The binder covers a patch of loops on the surface of UPF0235 protein NIS_1507, from Campylobacterota, together with a lysine on one strand. Every structure and outcome here is computed, and none comes from a measurement.

Target sequence: MWYKIEDDQVHMFIKAQPNASKNKIAGILGDSLKIAIKAPAVEGAANKELVKFLSKTFKVAKSDIVFASGETSKRKHIVMPYNKKIDDFIKELTQ

Starting binder, an 83-residue minibinder: GEEEEEEEEEEDEEVEDRFEDYMDLVFQFANDLIDLLEENGNEEEARRLMRLLNRFYIAYQRFMRRHPRLVRRILEELEELEQ

Computed backbone of the complex, before any changes:
Amino acid sequence: MWYKIEDDQVHMFIKAQPNASKNKIAGILGDSLKIAIKAPAVEGAANKELVKFLSKTFKVAKSDIVFASGETSKRKHIVMPYNKKIDDFIKELTQ
Amino acid sequence: GEEEEEEEEEEDEEVEDRFEDYMDLVFQFANDLIDLLEENGNEEEARRLMRLLNRFYIAYQRFMRRHPRLVRRILEELEELEQ
Repeated sequence: MWYKIEDDQVHMFIKAQPNASKNKIAGILGDSLKIAIKAPAVEGAANKELVKFLSKTFKVAKSDIVFASGETSKRKHIVMPYNKKIDDFIKELTQ
Repeated sequence: GEEEEEEEEEEDEEVEDRFEDYMDLVFQFANDLIDLLEENGNEEEARRLMRLLNRFYIAYQRFMRRHPRLVRRILEELEELEQ
């Protein structure tokens, strides 16, 4: 499952795809949410852009978006506050 | 004429979007290949391809900013092949 909700936080398991022309959520791939990132895969540039994209998309402060694991791996485990925008997104994507 | 100039300006914006769509597919394919190499234990080859892909991506982004007319010509050739 690409997400779980615990203690008013959402845990998302994200496959970041760098080298894209634009940031976008590209769908579900197995147990991960695929996200295209407009950044090269160099020294945290993609991670920084991912945090920026998630902050804007889900209306969550960048400082509240935390990597639980996977800063250097293909599948990233990210934790952020659960809110209505995230709830709406999950319902839209899983219907 | 003047109608042709207006159509070209609108087509140039659409051309850039379409060209980026083609290139995003190429980059996606290359990243999928990197993933496959890692899954098969070919990590050194995956790293080499990743470094090459990053250099190409940076050059491509620079090319898009600097040579919009060449981008248009390349896309026109690609779209003729679809016919």

The binder's first helix runs past target S21, N19, P18, K15 and K74, while its second meets target N19, A20 and A39 to A41. All changes are to the binder, and each variant is built from and compared with the running best, initially the starting design.

## Variant 1

Do D24E, M50R and Y57A improve predicted binding?

Result: No, they make it far worse, and no reliable pose emerges. In the starting design, binder Y57 lies against target N19, A20, A39 and P40, while binder D24 hydrogen-bonds to target S21. Alanine removes the ring and glutamate lengthens the acid, so either could be responsible.

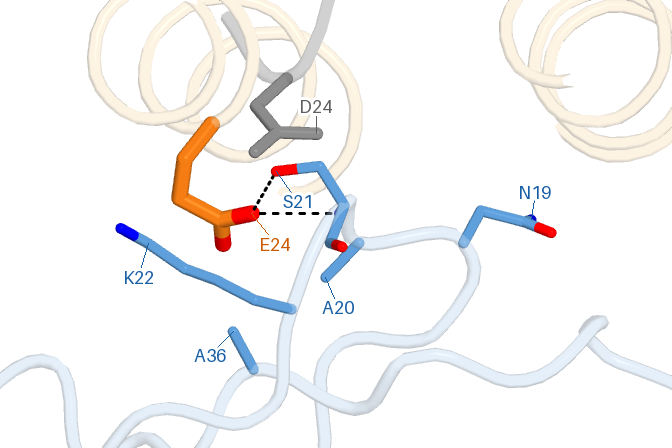
D24E near target N19, S21 and K22, with the old side chain gray, the new one orange and target residues blue. Throughout, dashed lines are the polar contacts of just the one model drawn; the description keeps to bonds found in a majority of the models.

## Variant 2

Does the variant with D21Y, F27L, N31D and L53I represent an improvement in predicted binding?

Result: No, a regression, with the binder's placement uncertain. Binder N31 donates a hydrogen bond to the backbone of target P18, which aspartate cannot do. Leucine also shrinks binder F27, which rests on target N19. Both may contribute.

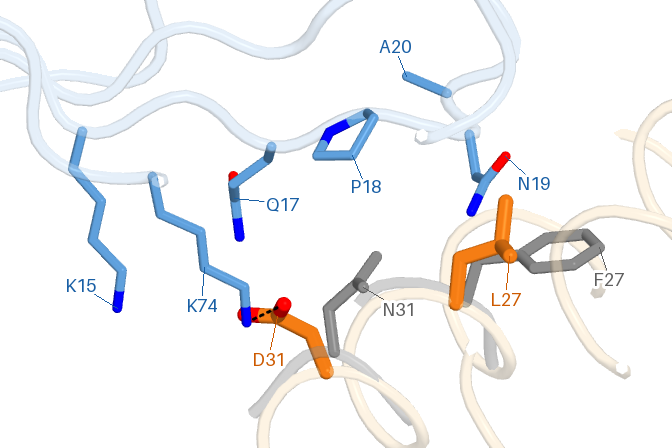
N31D and F27L near target P18, N19 and K74.

## Variant 3

How is the predicted favourability of binding affected by N31R, E39D and Y57F?

Result: It goes down, and the complex is not modelled reliably. Arginine is much longer than the asparagine it replaces and brings positive charge toward the target's lysines. Phenylalanine keeps the binder's ring but loses its hydroxyl. These effects cannot be separated here.

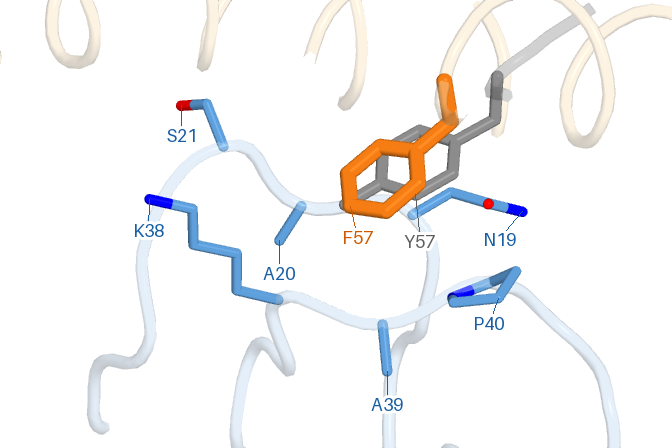
Y57F beside target N19, A20, A39 and P40.

## Variant 4

Does the variant with E20N, Y57G and Y60A outperform the running best in predicted binding?

Result: No, it underperforms badly and has no dependable pose. Glycine strips away the side chain with the broadest contact and can weaken the second helix. That seems likelier to matter than losing binder Y60, which only grazes target S21.

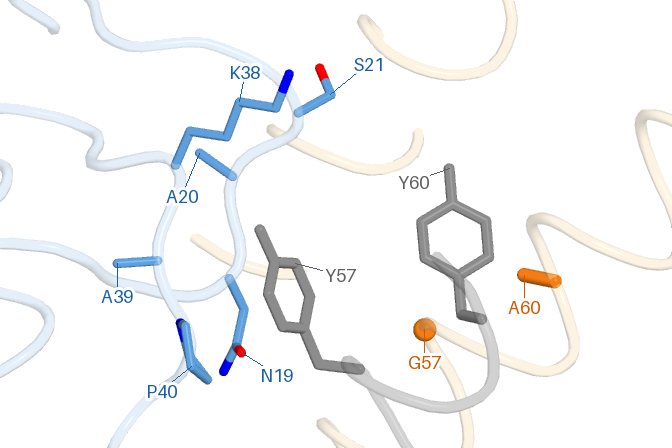
Y57G and Y60A near target S21, A39 and P40.

## Variant 5

Tighter or looser predicted binding after N31W, D32L, E39D and Y60T?

Result: Neither, really. Binder W31 gives up the hydrogen bond to target P18, but gains one to N19 and lies against Q17, P18 and A41. Binder D39 forms a salt bridge with target K74, while binder L32 and T60 make no lasting contact. A large ring evidently fits at position 31, without net gain in this combination.

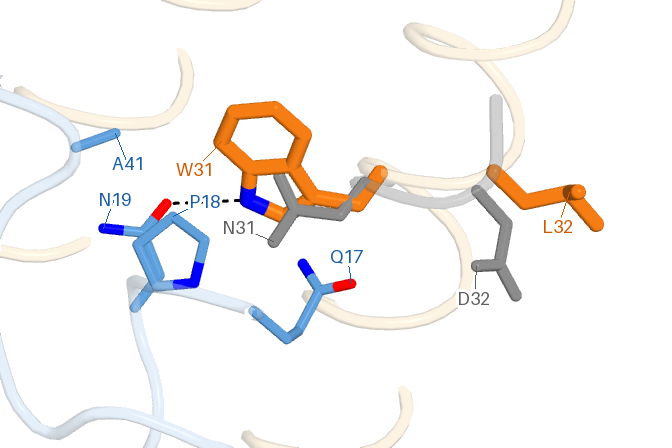
N31W and D32L with target Q17, P18, N19 and A41.

## Variant 6

Do N31Q, D35E, E39L and Y57R raise, lower or preserve predicted binding?

Result: They lower it sharply, leaving the pose unresolved. Arginine replaces a flat ring with a flexible, positive chain near target K38, probably a poor match. Lengthening binder N31 and D35 may also disturb their bonds to target P18 and K15.

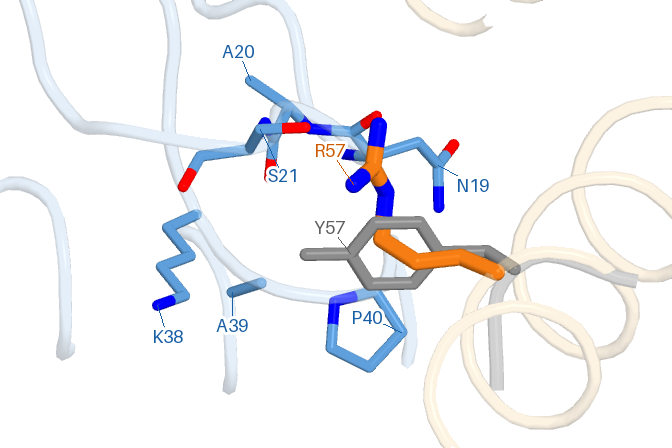
Y57R, laid onto the earlier design's pose, near target N19, K38 and P40.

## Variant 7

Do N31E, D32S and D35E improve predicted binding?

Result: No, they make it worse, and no clear pose forms. Glutamate at binder position 31 cannot donate the hydrogen bond to target P18. At position 35 it keeps the charge that pairs with target K15, but its extra length may misplace it.

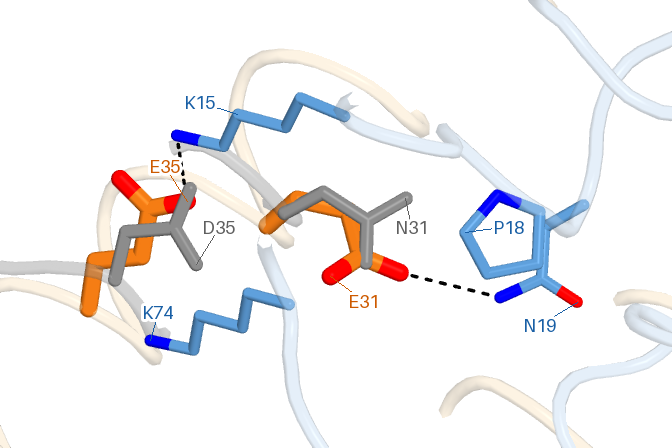
D35E and N31E with target K15, P18, N19 and K74.

## Variant 8

Is the variant with D24Y, E39R and N54K an improvement in predicted binding?

Result: No, a large regression, without a trustworthy pose. Two short polar binder residues disappear: D24, which hydrogen-bonds to target S21, and N54, which bonds to target N19 and the A41 backbone. Their larger replacements probably cannot reproduce that geometry, and added positive charge may repel the target's lysines.

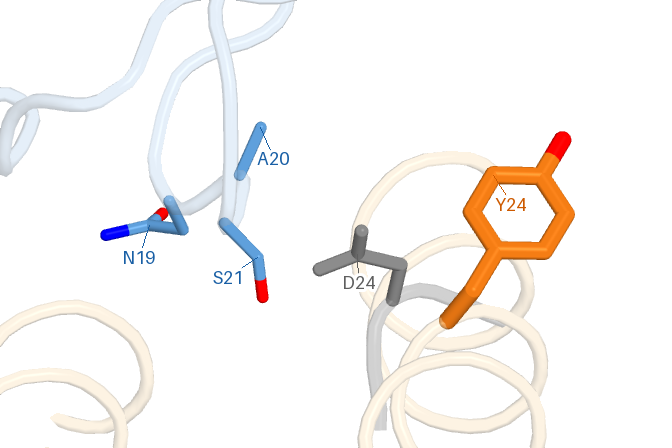
D24Y, laid onto the earlier design's pose, beside target N19, A20 and S21.

## Variant 9

How do D24S, N31E, M50F and Y57M affect the predicted favourability of binding?

Result: It drops steeply, and the binder's position is uncertain. Methionine is hydrophobic but lacks the broad face that binder Y57 presents to the target loops. The binder's hydrogen bonds to target S21 and P18 are also at risk, so the cause is unclear.

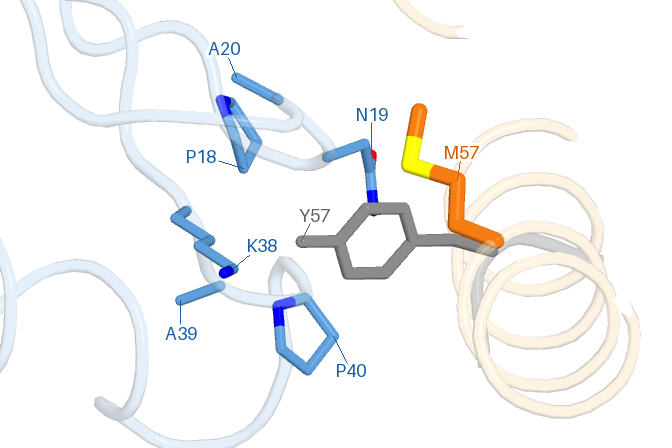
Y57M, laid onto the earlier design's pose, near target N19, A20, A39 and P40.

## Variant 10

Does the variant with E20D, Q28N and D32E outperform the running best in predicted binding?

Result: No, they perform alike. Binder D20 touches target S21 just as the glutamate did. Binder N28 gains a hydrogen bond to target Q17, while binder E32 loses a faint contact with it. These peripheral positions seem to tolerate conservative swaps.

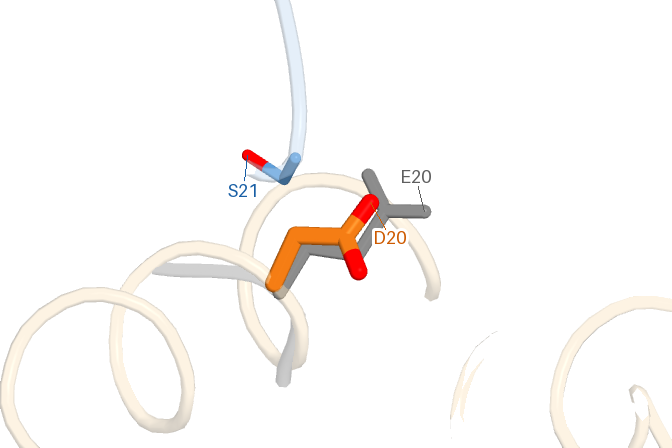
E20D beside target S21.

## Variant 11

Tighter or looser predicted binding after E20N, Y57F and Q61E?

Result: Tighter, and this becomes the running best. Binder F57 loses tyrosine's hydrogen bonds to the backbone of target A20 and A39, but keeps its packing and adds target K38. Binder E61 places negative charge near that lysine, though contact is faint.

Binder N20 gains a hydrogen bond from its backbone to target S21, and binder D24 shifts to form a salt bridge with target K24. No single change can take the credit, but Y57F and E20N, both present in earlier losing variants, work in this company.

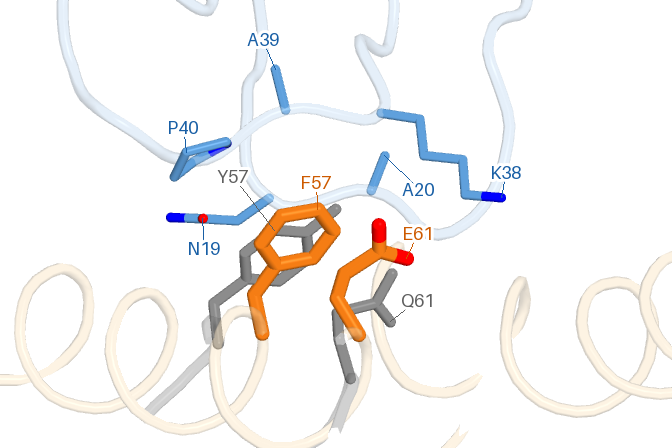
Y57F and Q61E near target N19, K38, A39 and P40.

## Variant 12

Do N20R, F27K, F57H and E61Y raise, lower or preserve predicted binding?

Result: They lower it greatly, and no convincing pose remains. Histidine offers a smaller, more polar ring than binder F57, and lysine removes the ring that binder F27 sets against target A20 and S21. The binder also becomes more positive, which probably suits this surface poorly.

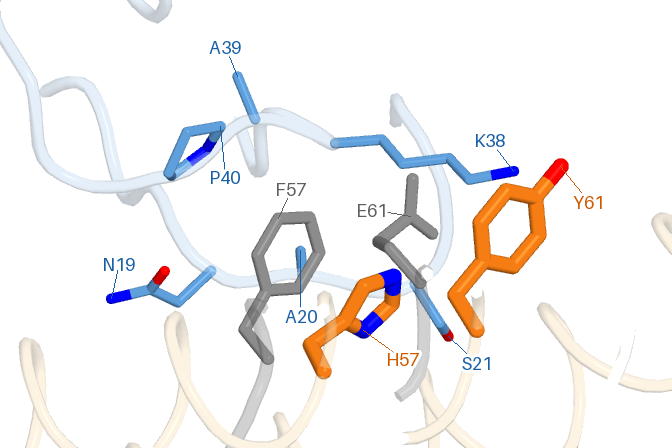
F57H and E61Y, laid onto the earlier design's pose, near target K38, A39 and P40.

## Variant 13

Do M50Q, L53I, N54D and Y60K improve predicted binding?

Result: Yes, and all four are carried into the new running best. Where methionine only brushed the target, binder Q50 hydrogen-bonds to target N19 and K74 and rests on A41. Binder D54 keeps the bonds to target N19 and the A41 backbone and adds one to the V42 backbone, plausibly because a carboxylate can accept from consecutive backbone NH groups.

Binder I53 and K60 make little contact, and binder D24 regains its earlier bonds to target S21. The richer polar network is the likely explanation, though no change is tested alone.

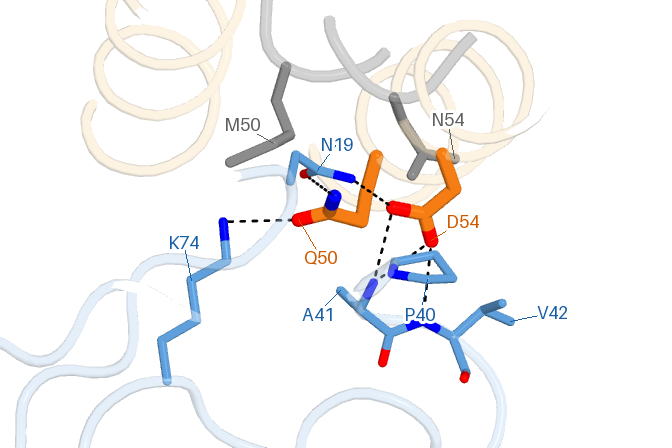
N54D and M50Q with target N19, P40, A41, V42 and K74.

## Variant 14

Does the variant with N20H, Q50G and F57V represent a predicted improvement?

Result: No, a severe regression, with no settled pose. Glycine cannot make the bonds from binder Q50 to target N19 and K74, and valine is probably too short to span the loops as binder F57 does.

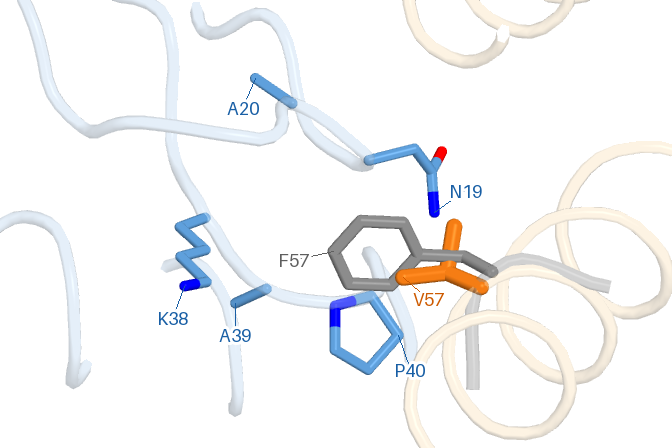
F57V, laid onto the earlier design's pose, near target N19, A20, A39 and P40.

## Variant 15

How is the predicted favourability of binding affected by F27Y, N31G and F57L?

Result: It falls a long way, and the pose is unreliable. In the running best, binder N31 hydrogen-bonds to target N19 and K74, which glycine's missing side chain rules out. Leucine at binder position 57, like methionine earlier, suggests that hydrophobicity alone may not replace a ring.

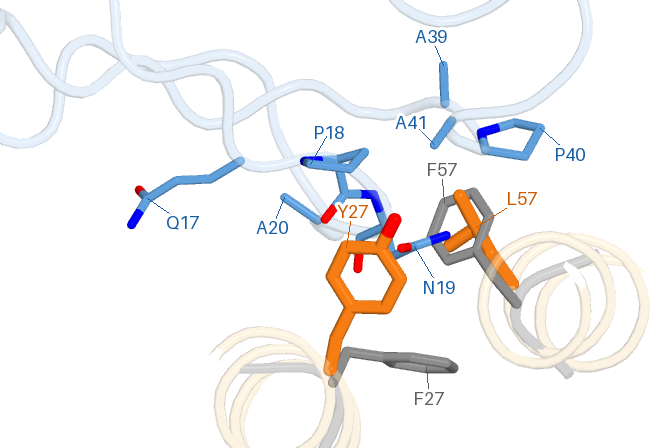
F57L and F27Y, laid onto the earlier design's pose, near target P18, N19 and P40.

## Variant 16

Does the variant with I34S, Q50Y, I53H and K60L outperform the running best in predicted binding?

Result: No, it underperforms by a wide margin and cannot be placed reliably. Of the four binder residues replaced, only Q50 makes substantial target contact. Tyrosine probably cannot bridge target N19 and K74 as its amide does, and losing two isoleucines may loosen the binder's own packing.

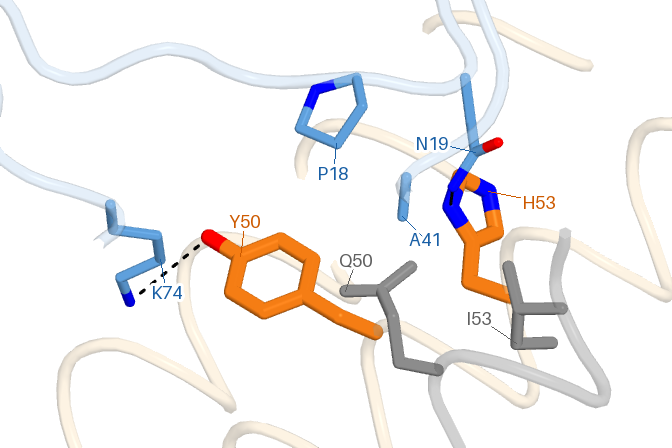
Q50Y and I53H near target P18, N19, A41 and K74.

## Variant 17

Tighter or looser predicted binding after D54N, F56L, F57Y and I58Y?

Result: Looser. Binder N54 keeps its bonds to target N19 and A41 but loses V42. Binder Y57 recovers the bonds to the backbone of target A20 and A39, yet no longer touches K38. Binder Y58 still meets target P40, and binder L56 stays clear of the target.

Elsewhere, binder Q50 loses both hydrogen bonds and binder E61 loses the salt bridge it makes with target K38 in the running best. The regained bonds apparently do not make up for these losses.

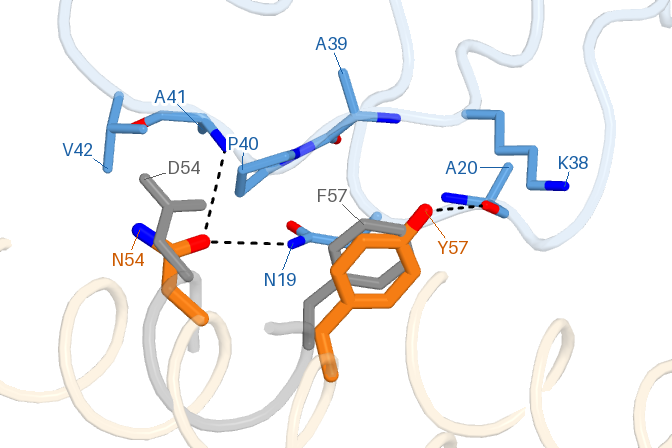
F57Y and D54N with target N19, K38, P40, A41 and V42.

## Variant 18

Do I34V, F57V and E61Q raise, lower or preserve predicted binding?

Result: They lower it markedly, leaving no credible pose. Valine again replaces the binder's ring, and neutral glutamine cannot form a salt bridge with target K38. Binder I34 only skims target K74, so it probably matters less.

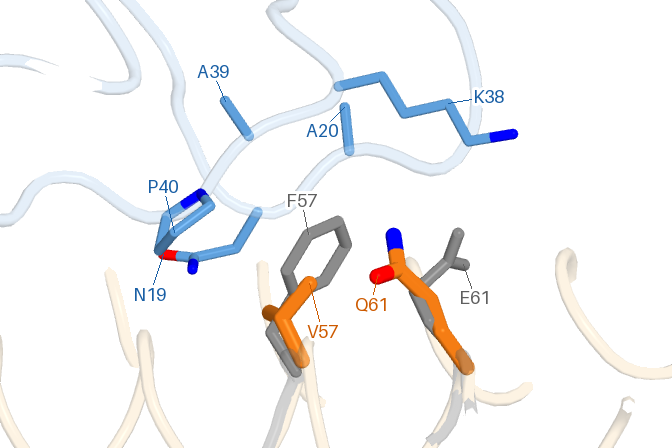
F57V and E61Q, laid onto the earlier design's pose, near target K38, A39 and P40.

## Variant 19

Do D35L, I53V and F57S improve predicted binding?

Result: No, they make it far worse, and the pose is undetermined. Leucine removes the binder charge that pairs with target K15, and serine offers little surface for packing against the loops. Either loss could be costly.

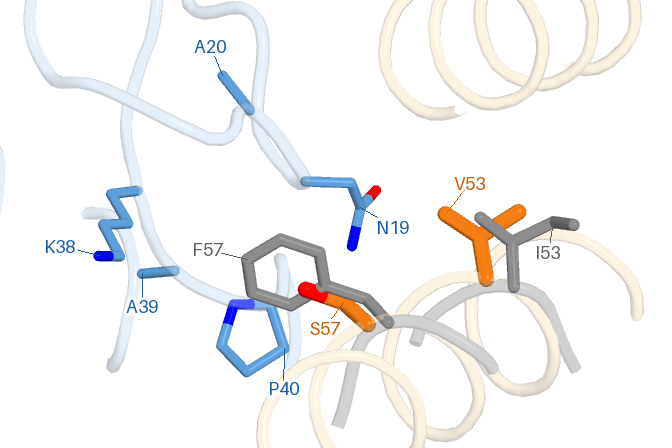
F57S and I53V, laid onto the earlier design's pose, near target N19, A20 and P40.

## What the target favors

The best design overall is variant 13, carrying E20N, M50Q, L53I, N54D, Y57F, Y60K and Q61E. Its interface is modelled with confidence, and its predicted binding is far better than the starting design's.

Final sequence: GEEEEEEEEEEDEEVEDRFNDYMDLVFQFANDLIDLLEENGNEEEARRLQRLIDRFFIAKERFMRRHPRLVRRILEELEELEQ

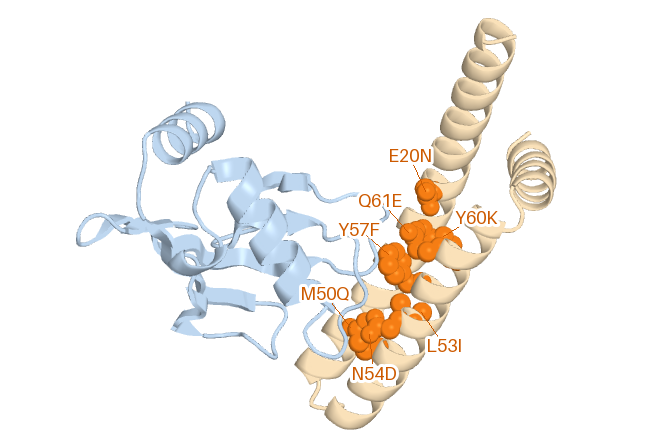
The whole final complex, with the target pale blue, the binder pale orange and side chains that differ from the start as orange spheres.

The predictions favor a six-membered aromatic ring at binder position 57, lying across target N19, A20 and K38 to P40. The best design has phenylalanine, and every variant with neither it nor tyrosine fares far worse, though always alongside other changes.

Around target N19, they favor hydrogen-bonding side chains: binder N31 and Q50, which also reach target K74, and binder D54, which also holds the backbone of target A41 and V42. Binder F27 and I58 add packing on target N19 and P40 respectively. At the edges, the favored design has binder N20 and D24 against target S21, and the acids D35 and E61 paired with target K15 and K38.

The predictions argue against losing the ring at position 57, replacing the binder's polar contacts with glycine, and placing positive charges at its main contact positions.